# Side-chain replacements in a minibinder against an HTH iclR-type domain

The target is an HTH iclR-type domain-containing protein.

Target sequence: MQKRIKIKLLRIFDILKSNGPMHVRGIARFTSIHPATVSSIVSRLGHFFETENVELMPEIKVKVIRLKDPNVNIEDVERYIEVKKQIRNV

Starting minibinder: MSIEELLKELKKVAEKVMKRMSPKMRKVIEREVKNAEEIENPLEKKLTLALNVKFLKHALKNPNSDEKVRIGLYNFRDSGKEIAKKLQ

Predicted structure:
Amino acid sequence: MQKRIKIKLLRIFDILKSNGPMHVRGIARFTSIHPATVSSIVSRLGHFFETENVELMPEIKVKVIRLKDPNVNIEDVERYIEVKKQIRNV
Amino acid sequence: MSIEELLKELKKVAEKVMKRMSPKMRKVIEREVKNAEEIENPLEKKLTLALNVKFLKHALKNPNSDEKVRIGLYNFRDSGKEIAKKLQ
Repeated sequence: MQKRIKIKLLRIFDILKSNGPMHVRGIARFTSIHPATVSSIVSRLGHFFETENVELMPEIKVKVIRLKDPNVNIEDVERYIEVKKQIRNV
Repeated sequence: MSIEELLKELKKVAEKVMKRMSPKMRKVIEREVKNAEEIENPLEKKLTLALNVKFLKHALKNPNSDEKVRIGLYNFRDSGKEIAKKLQ
């Protein structure tokens, strides 16, 4: 995994661990990562994230992102990527 | 309502909500009130204050978890900015 993406993923993990579930624009604001990049990372590494619609008021819902495993780290992601490569090559 | 009146109302309702919240959540609420007060753009500030007041009044009437209140405060801060951009 490229160093630049690893740093961004670390920031996303840290904010979700410390603040809990958060909508994409909130993650972007707290991490100083562009919202489109946050969305792309969450989508491409969807295995590690869950989405949920939270009703804030009648007829007002917000989609939030949460970690499936609150103890996830970068090593878990790198291991997952490597295992997927080995399975596809077999 | 004026920005000054909305800010006064926000502080009033936030204090009531904080009495029912954890110490961690009280800090979050205090920070978001301060963030709203420090908004420079008048339209964004007015919209953000109004949304936060409406949401926190709803939270007083309906038992909400700390998580739900935090999610709402973070969402409406960005909603105010987005709506202000569209109107300008």

All structures and effects on binding described here come from computation, not experiment.

## Helix 3 and the start of helix 4

The first variant, K54I in binder helix 3, is expected to reduce affinity sharply. The original lysine rests against target Met57, but with isoleucine the binder cannot be placed with confidence, so there are no reliable contacts to explain the drop. The starting design remains the current lead.

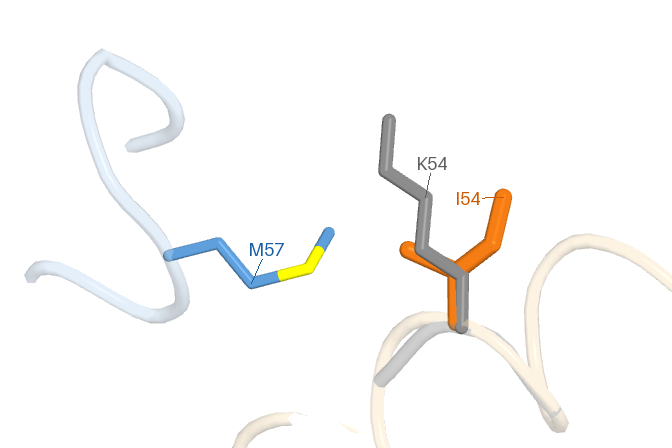
K54I laid onto the earlier design's pose, with the old side chain in gray, the new one in orange and target Met57 in blue. Dashes in these pictures mark polar contacts in a single prediction; the text goes by what most predictions agree on, which may be fewer bonds.

For E67M, in helix 4, the predicted effect is negative. Binder Glu67 touches target Pro21 and forms a salt bridge with target Arg66. Methionine keeps the proline contact but has no charge to offer the arginine. Binder Lys68 also loses its hydrogen bond to the backbone of target Glu55.

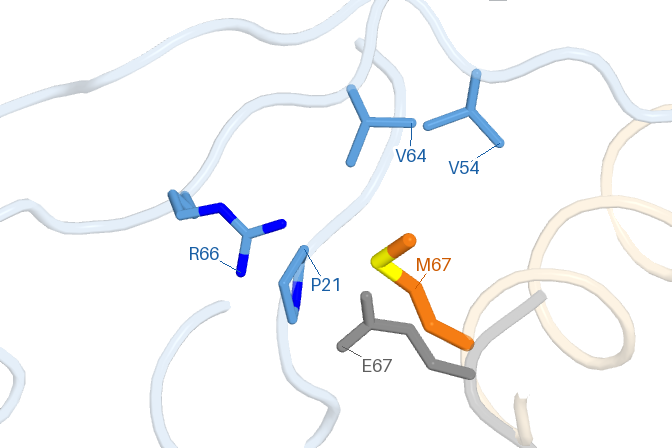
E67M with target Pro21, Val54, Val64 and Arg66.

E67K reverses the charge at that position, and predicted affinity is much lower. Contact with target Pro21 again survives while the salt bridge disappears. A positive side chain fares worse than a neutral one, suggesting that this position should complement the charge of target Arg66.

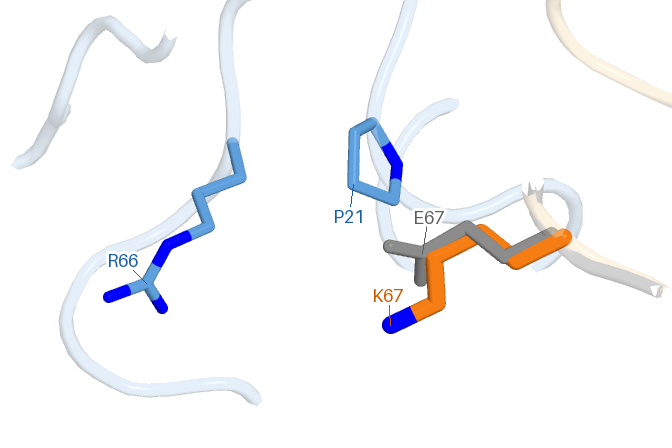
E67K with target Pro21 and Arg66.

Back in helix 3, K54W is strongly disfavored by the calculation. The binder adopts a different pose, in which tryptophan meets target Pro21, Glu52, Val54 and Val64 instead of Met57 and hydrogen-bonds to Glu52. New contacts for one residue need not be a gain when the whole binder has moved.

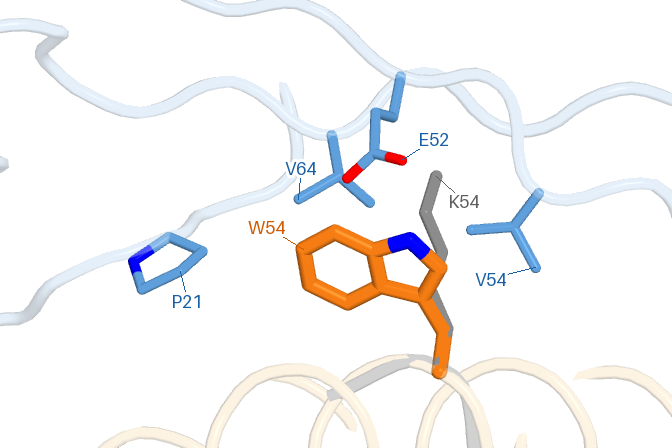
K54W with the old binder laid onto the new pose, showing target Pro21, Glu52, Val54 and Val64.

## The middle of helix 4

N75Y is expected to enhance affinity, and this variant becomes the current lead. The binder's small, polar asparagine lies against target Leu56 and Val62. Tyrosine keeps those contacts and reaches target His23, while binder Ile71 gains contact with target Pro21. A broad aromatic ring probably covers this largely nonpolar patch better than an amide does.

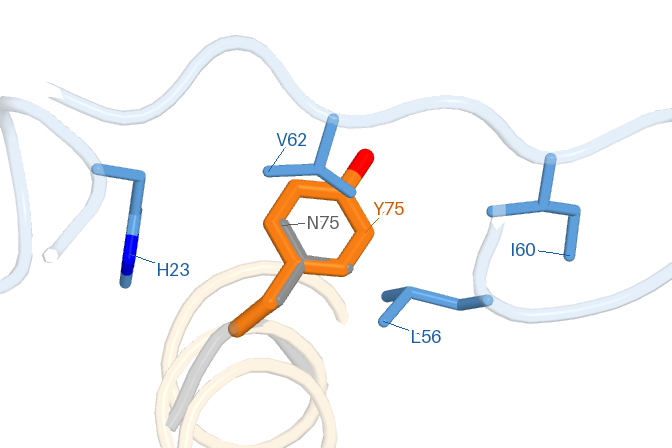
N75Y with target His23, Leu56, Ile60 and Val62.

Next door, F76W leaves predicted affinity about the same. Both rings nestle against target Leu56, Met57 and Ile60. This hydrophobic patch accommodates the larger indole but offers it no new partner, and the binder keeps Phe76.

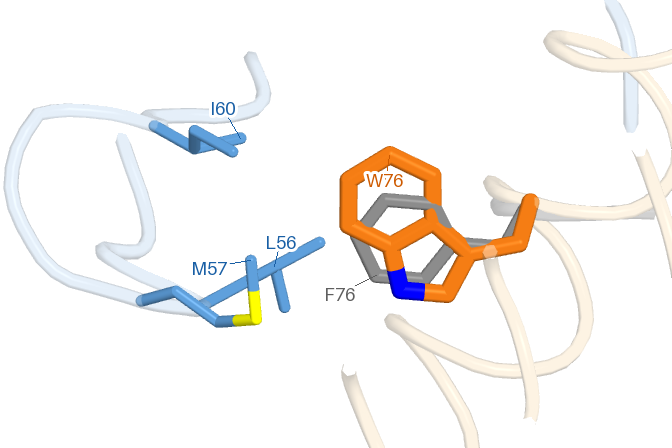
F76W with target Leu56, Met57 and Ile60.

## Basic side chains on helices 3 and 4

The calculation is indifferent to K54R, which is not carried forward. Arginine leans on target Met57 just as lysine does. Both have a long, flexible stem and a positive tip, a combination that isoleucine and tryptophan lack.

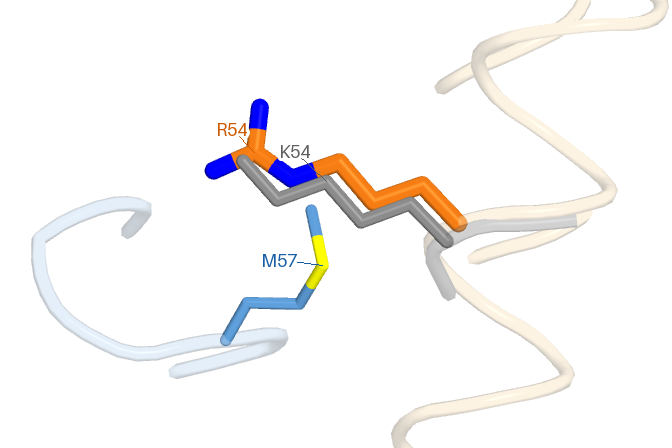
K54R beside target Met57.

R70L is expected neither to help nor to hurt. In the current lead, binder Arg70 hydrogen-bonds to the backbone of target Asn19, whereas leucine makes no lasting contact. New contacts elsewhere may compensate: binder Tyr74 settles against target Asn19, and binder Asp78 against target His23. Arg70 stays.

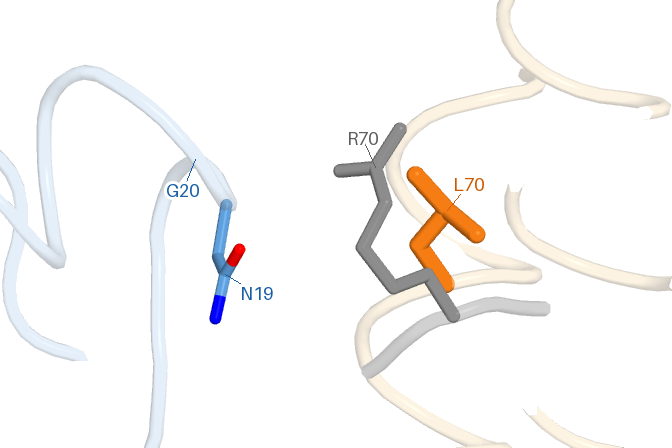
R70L with target Asn19 and Gly20.

## Helix 4 facing target His23 and Arg29

Removing a hydroxyl with Y75F has a neutral predicted effect. Phenylalanine touches target His23, Leu56 and Val62 as tyrosine does, which points to the ring as the source of the earlier gain. The current lead retains Tyr75.

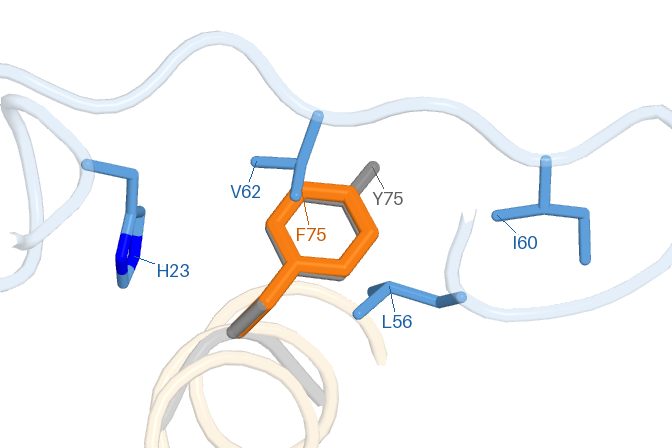
Y75F with target His23, Leu56, Ile60 and Val62.

Y74I is expected to hurt. Binder Tyr74 lies across target Met22 and Phe30, and its backbone hydrogen-bonds to target Arg29. Isoleucine preserves that bond and the Phe30 contact but loses Met22, apparently lacking the ring's reach. Binder Asp78 also gives up a hydrogen bond to the backbone of target Gly26.

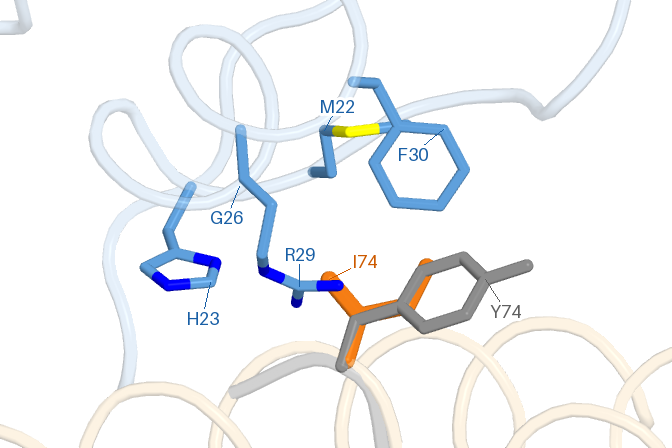
Y74I with target Met22, His23, Gly26, Arg29 and Phe30.

With R77K, predicted affinity is essentially unchanged. Binder Arg77 touches target Arg29, bringing like charges close together. Lysine keeps the contact without that close approach of charges, but brings no clear benefit and is not adopted.

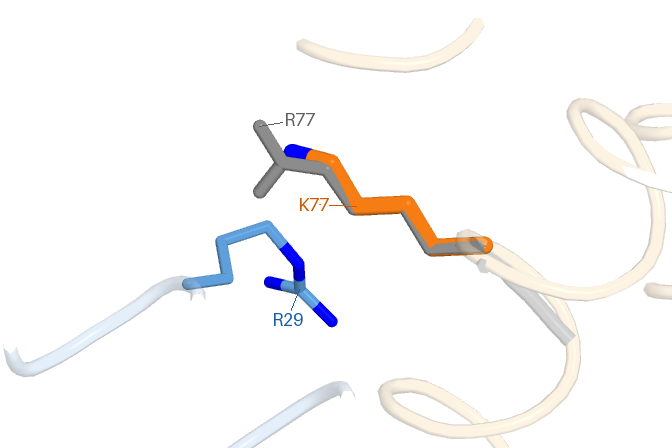
R77K beside target Arg29.

## Helix 3 away from the contact surface

The calculation favors N52S, which joins N75Y in the current lead. Neither asparagine nor serine at binder position 52 makes a persistent contact with the target. Binder Arg77 no longer sits against target Arg29, which might ease repulsion, although separating those charges with R77K made little difference. The contacts do not really explain this gain.

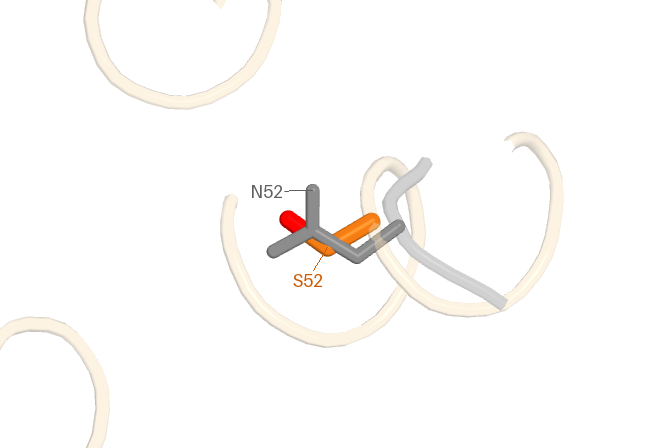
N52S, with no target residue close enough to be drawn.

## Along the binding face of helix 4

Y75I has a strongly negative predicted effect. Isoleucine still touches target His23, Leu56 and Val62, but its neighbors suffer: binder Ile71, Phe76 and Asp78 lose contact with target Pro21, Ile60 and Arg25, respectively. Hydrophobicity alone seems insufficient here, and a flat ring may help seat the surrounding helix.

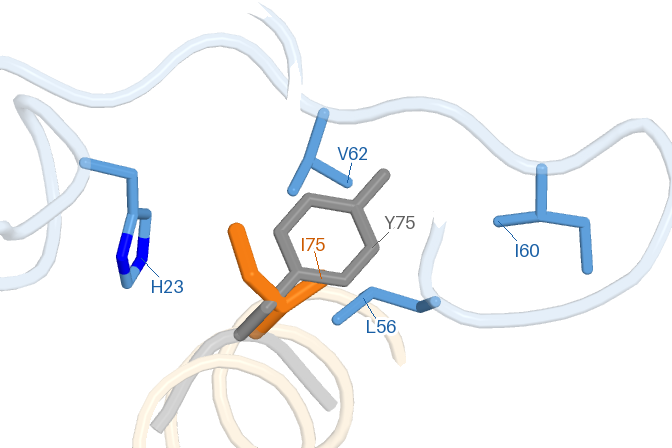
Y75I with target His23, Leu56, Ile60 and Val62.

Predicted affinity is lower for R70N. In the current lead, binder Arg70 runs along target Asn19 and Gly20 and hydrogen-bonds to the backbones of Asn19 and Pro21. Asparagine keeps only the Asn19 bond, and the backbone bond from binder Tyr74 to target Arg29 also goes. Since leucine was tolerated in the previous lead, the cost may reflect this indirect loss or a larger role for arginine after N52S.

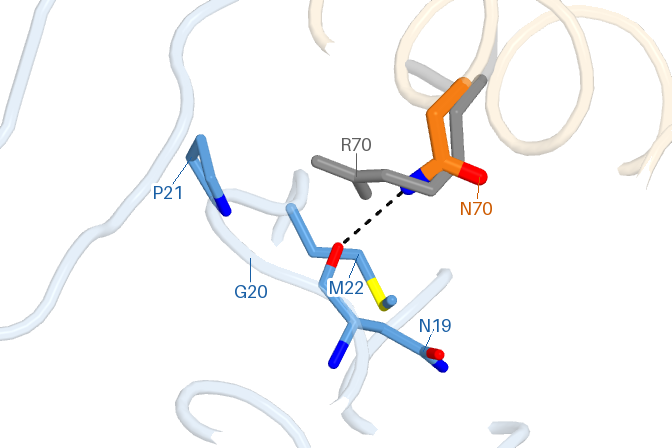
R70N with target Asn19, Gly20, Pro21 and Met22.

F76R is expected to reduce affinity greatly. Phenylalanine covers target Leu56, Met57 and Ile60, while arginine finds no stable partner on the target. Given that tryptophan is tolerated, this patch appears to need a large nonpolar surface, which a charged group supplies poorly.

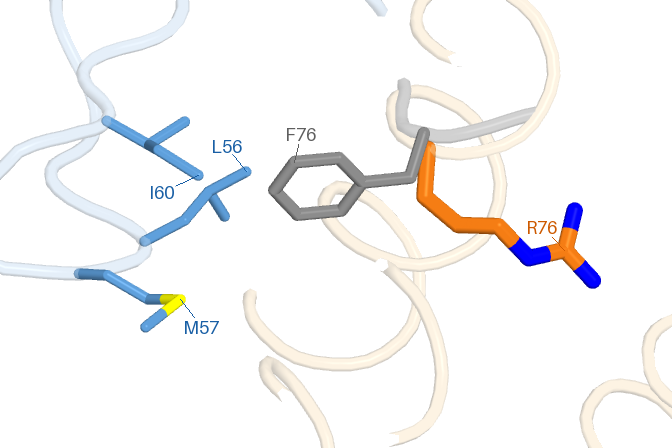
F76R with target Leu56, Met57 and Ile60.

The calculation weighs heavily against D78S. Binder Asp78 forms a salt bridge with target Arg29, hydrogen-bonds to target His23 and the Gly26 backbone, and touches target Arg25. Serine retains only the Arg25 contact, and binder Tyr74 loses its backbone bond to Arg29. A shorter, uncharged side chain probably cannot hold this polar network together.

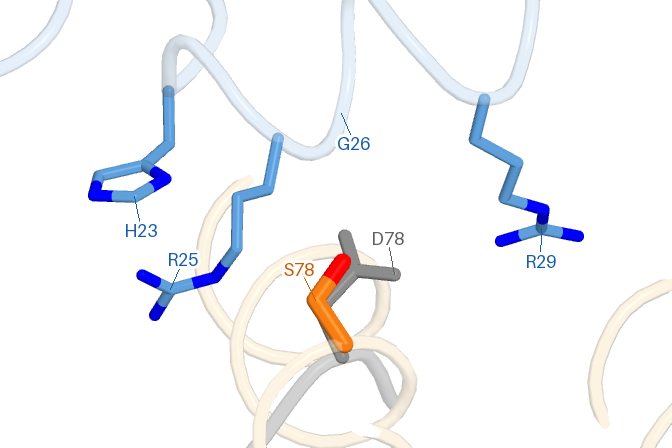
D78S with target His23, Arg25, Gly26 and Arg29.

## Around target Leu56 and Met57

F55L, in helix 3, is expected to reduce affinity. Binder Phe55 sits against target Leu56 and Met57, which the smaller leucine only grazes. Binder Tyr75 loses its own contact with Leu56, suggesting that helices 3 and 4 support each other around this residue.

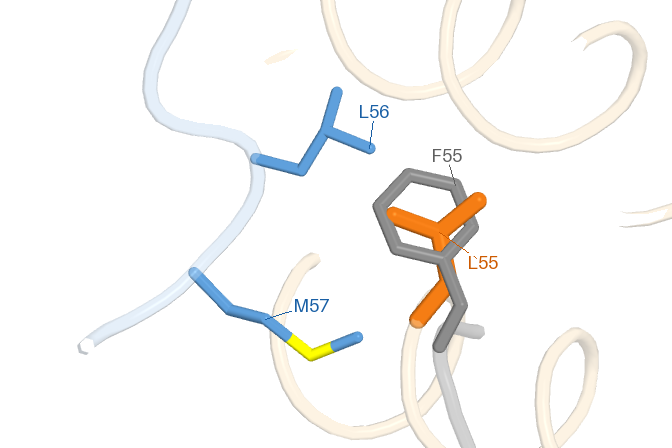
F55L with target Leu56 and Met57.

K54G removes a side chain altogether, and the predicted effect is negative. The lysine's contact with target Met57 all but vanishes, and binder Lys24 loses its hydrogen bond to the backbone of target Ser18. Glycine may also loosen the helix. Still, it costs less than isoleucine or tryptophan did in the starting design, so an ill-suited side chain here may be worse than none.

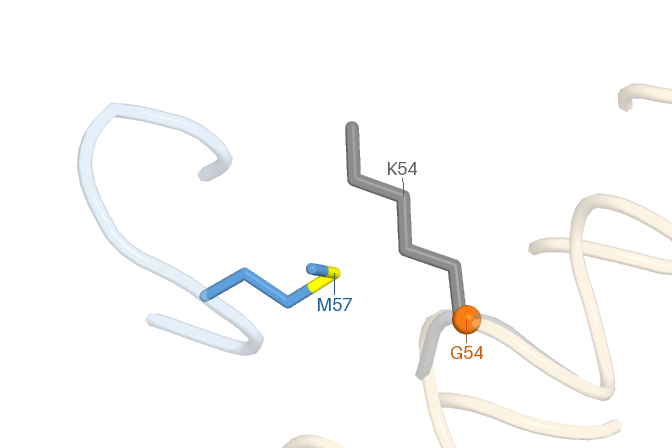
K54G beside target Met57.

For Y75K, predicted affinity is far lower. Lysine keeps the tyrosine's contacts with target Leu56 and Val62, but loses His23 and brings a positive charge near target Arg25. The hydrogen bonds from binder Asp78 to target His23 and from binder Tyr74 to target Arg29 disappear too. Both repulsion and the missing ring are plausible causes.

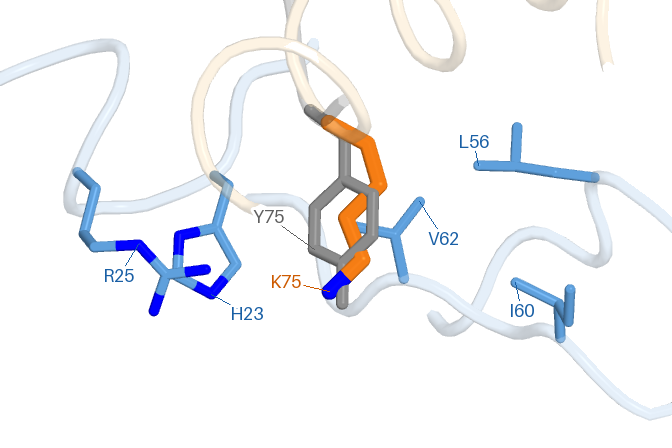
Y75K with target His23, Arg25, Leu56, Ile60 and Val62.

## The whole interface

The best design overall is N52S/N75Y, with predicted affinity much higher than that of the starting minibinder and a confidently modelled interface.

Final sequence: MSIEELLKELKKVAEKVMKRMSPKMRKVIEREVKNAEEIENPLEKKLTLALSVKFLKHALKNPNSDEKVRIGLYYFRDSGKEIAKKLQ

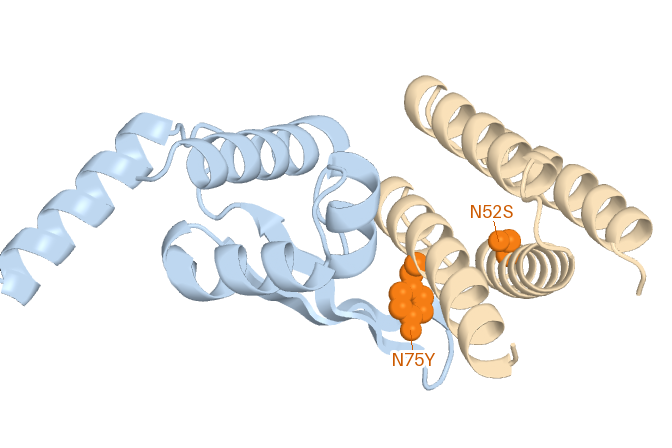
The final complex, with the target in pale blue, the binder in pale orange and the N52S/N75Y side chains as orange spheres.

The predictions favor a binder whose helix 4 carries most of the interface, supported by helix 3. Aromatic rings are preferred at binder positions 55, 74, 75 and 76. Phe55 and either phenylalanine or tryptophan at 76 cover the hydrophobic patch around target Leu56 and Met57. Tyr74 spans target Met22 and Phe30, and tyrosine or phenylalanine at 75 links target His23 with Leu56 and Val62.

Around these rings, the calculation favors acidic side chains facing the target's arginines: binder Glu67 for Arg66 and binder Asp78 for Arg29. Binder position 54 does best with lysine or arginine, and position 70 suits arginine, with leucine tolerated in the one background tried. Serine is preferred to asparagine at 52, for reasons that remain unclear.

The replacements to avoid, according to the predictions, are aliphatic side chains in place of the rings at 55, 74 and 75, positive charges at 67, 75 or 76, loss of the acid at 67 or 78, asparagine at 70, and bulky hydrophobic residues or glycine at 54.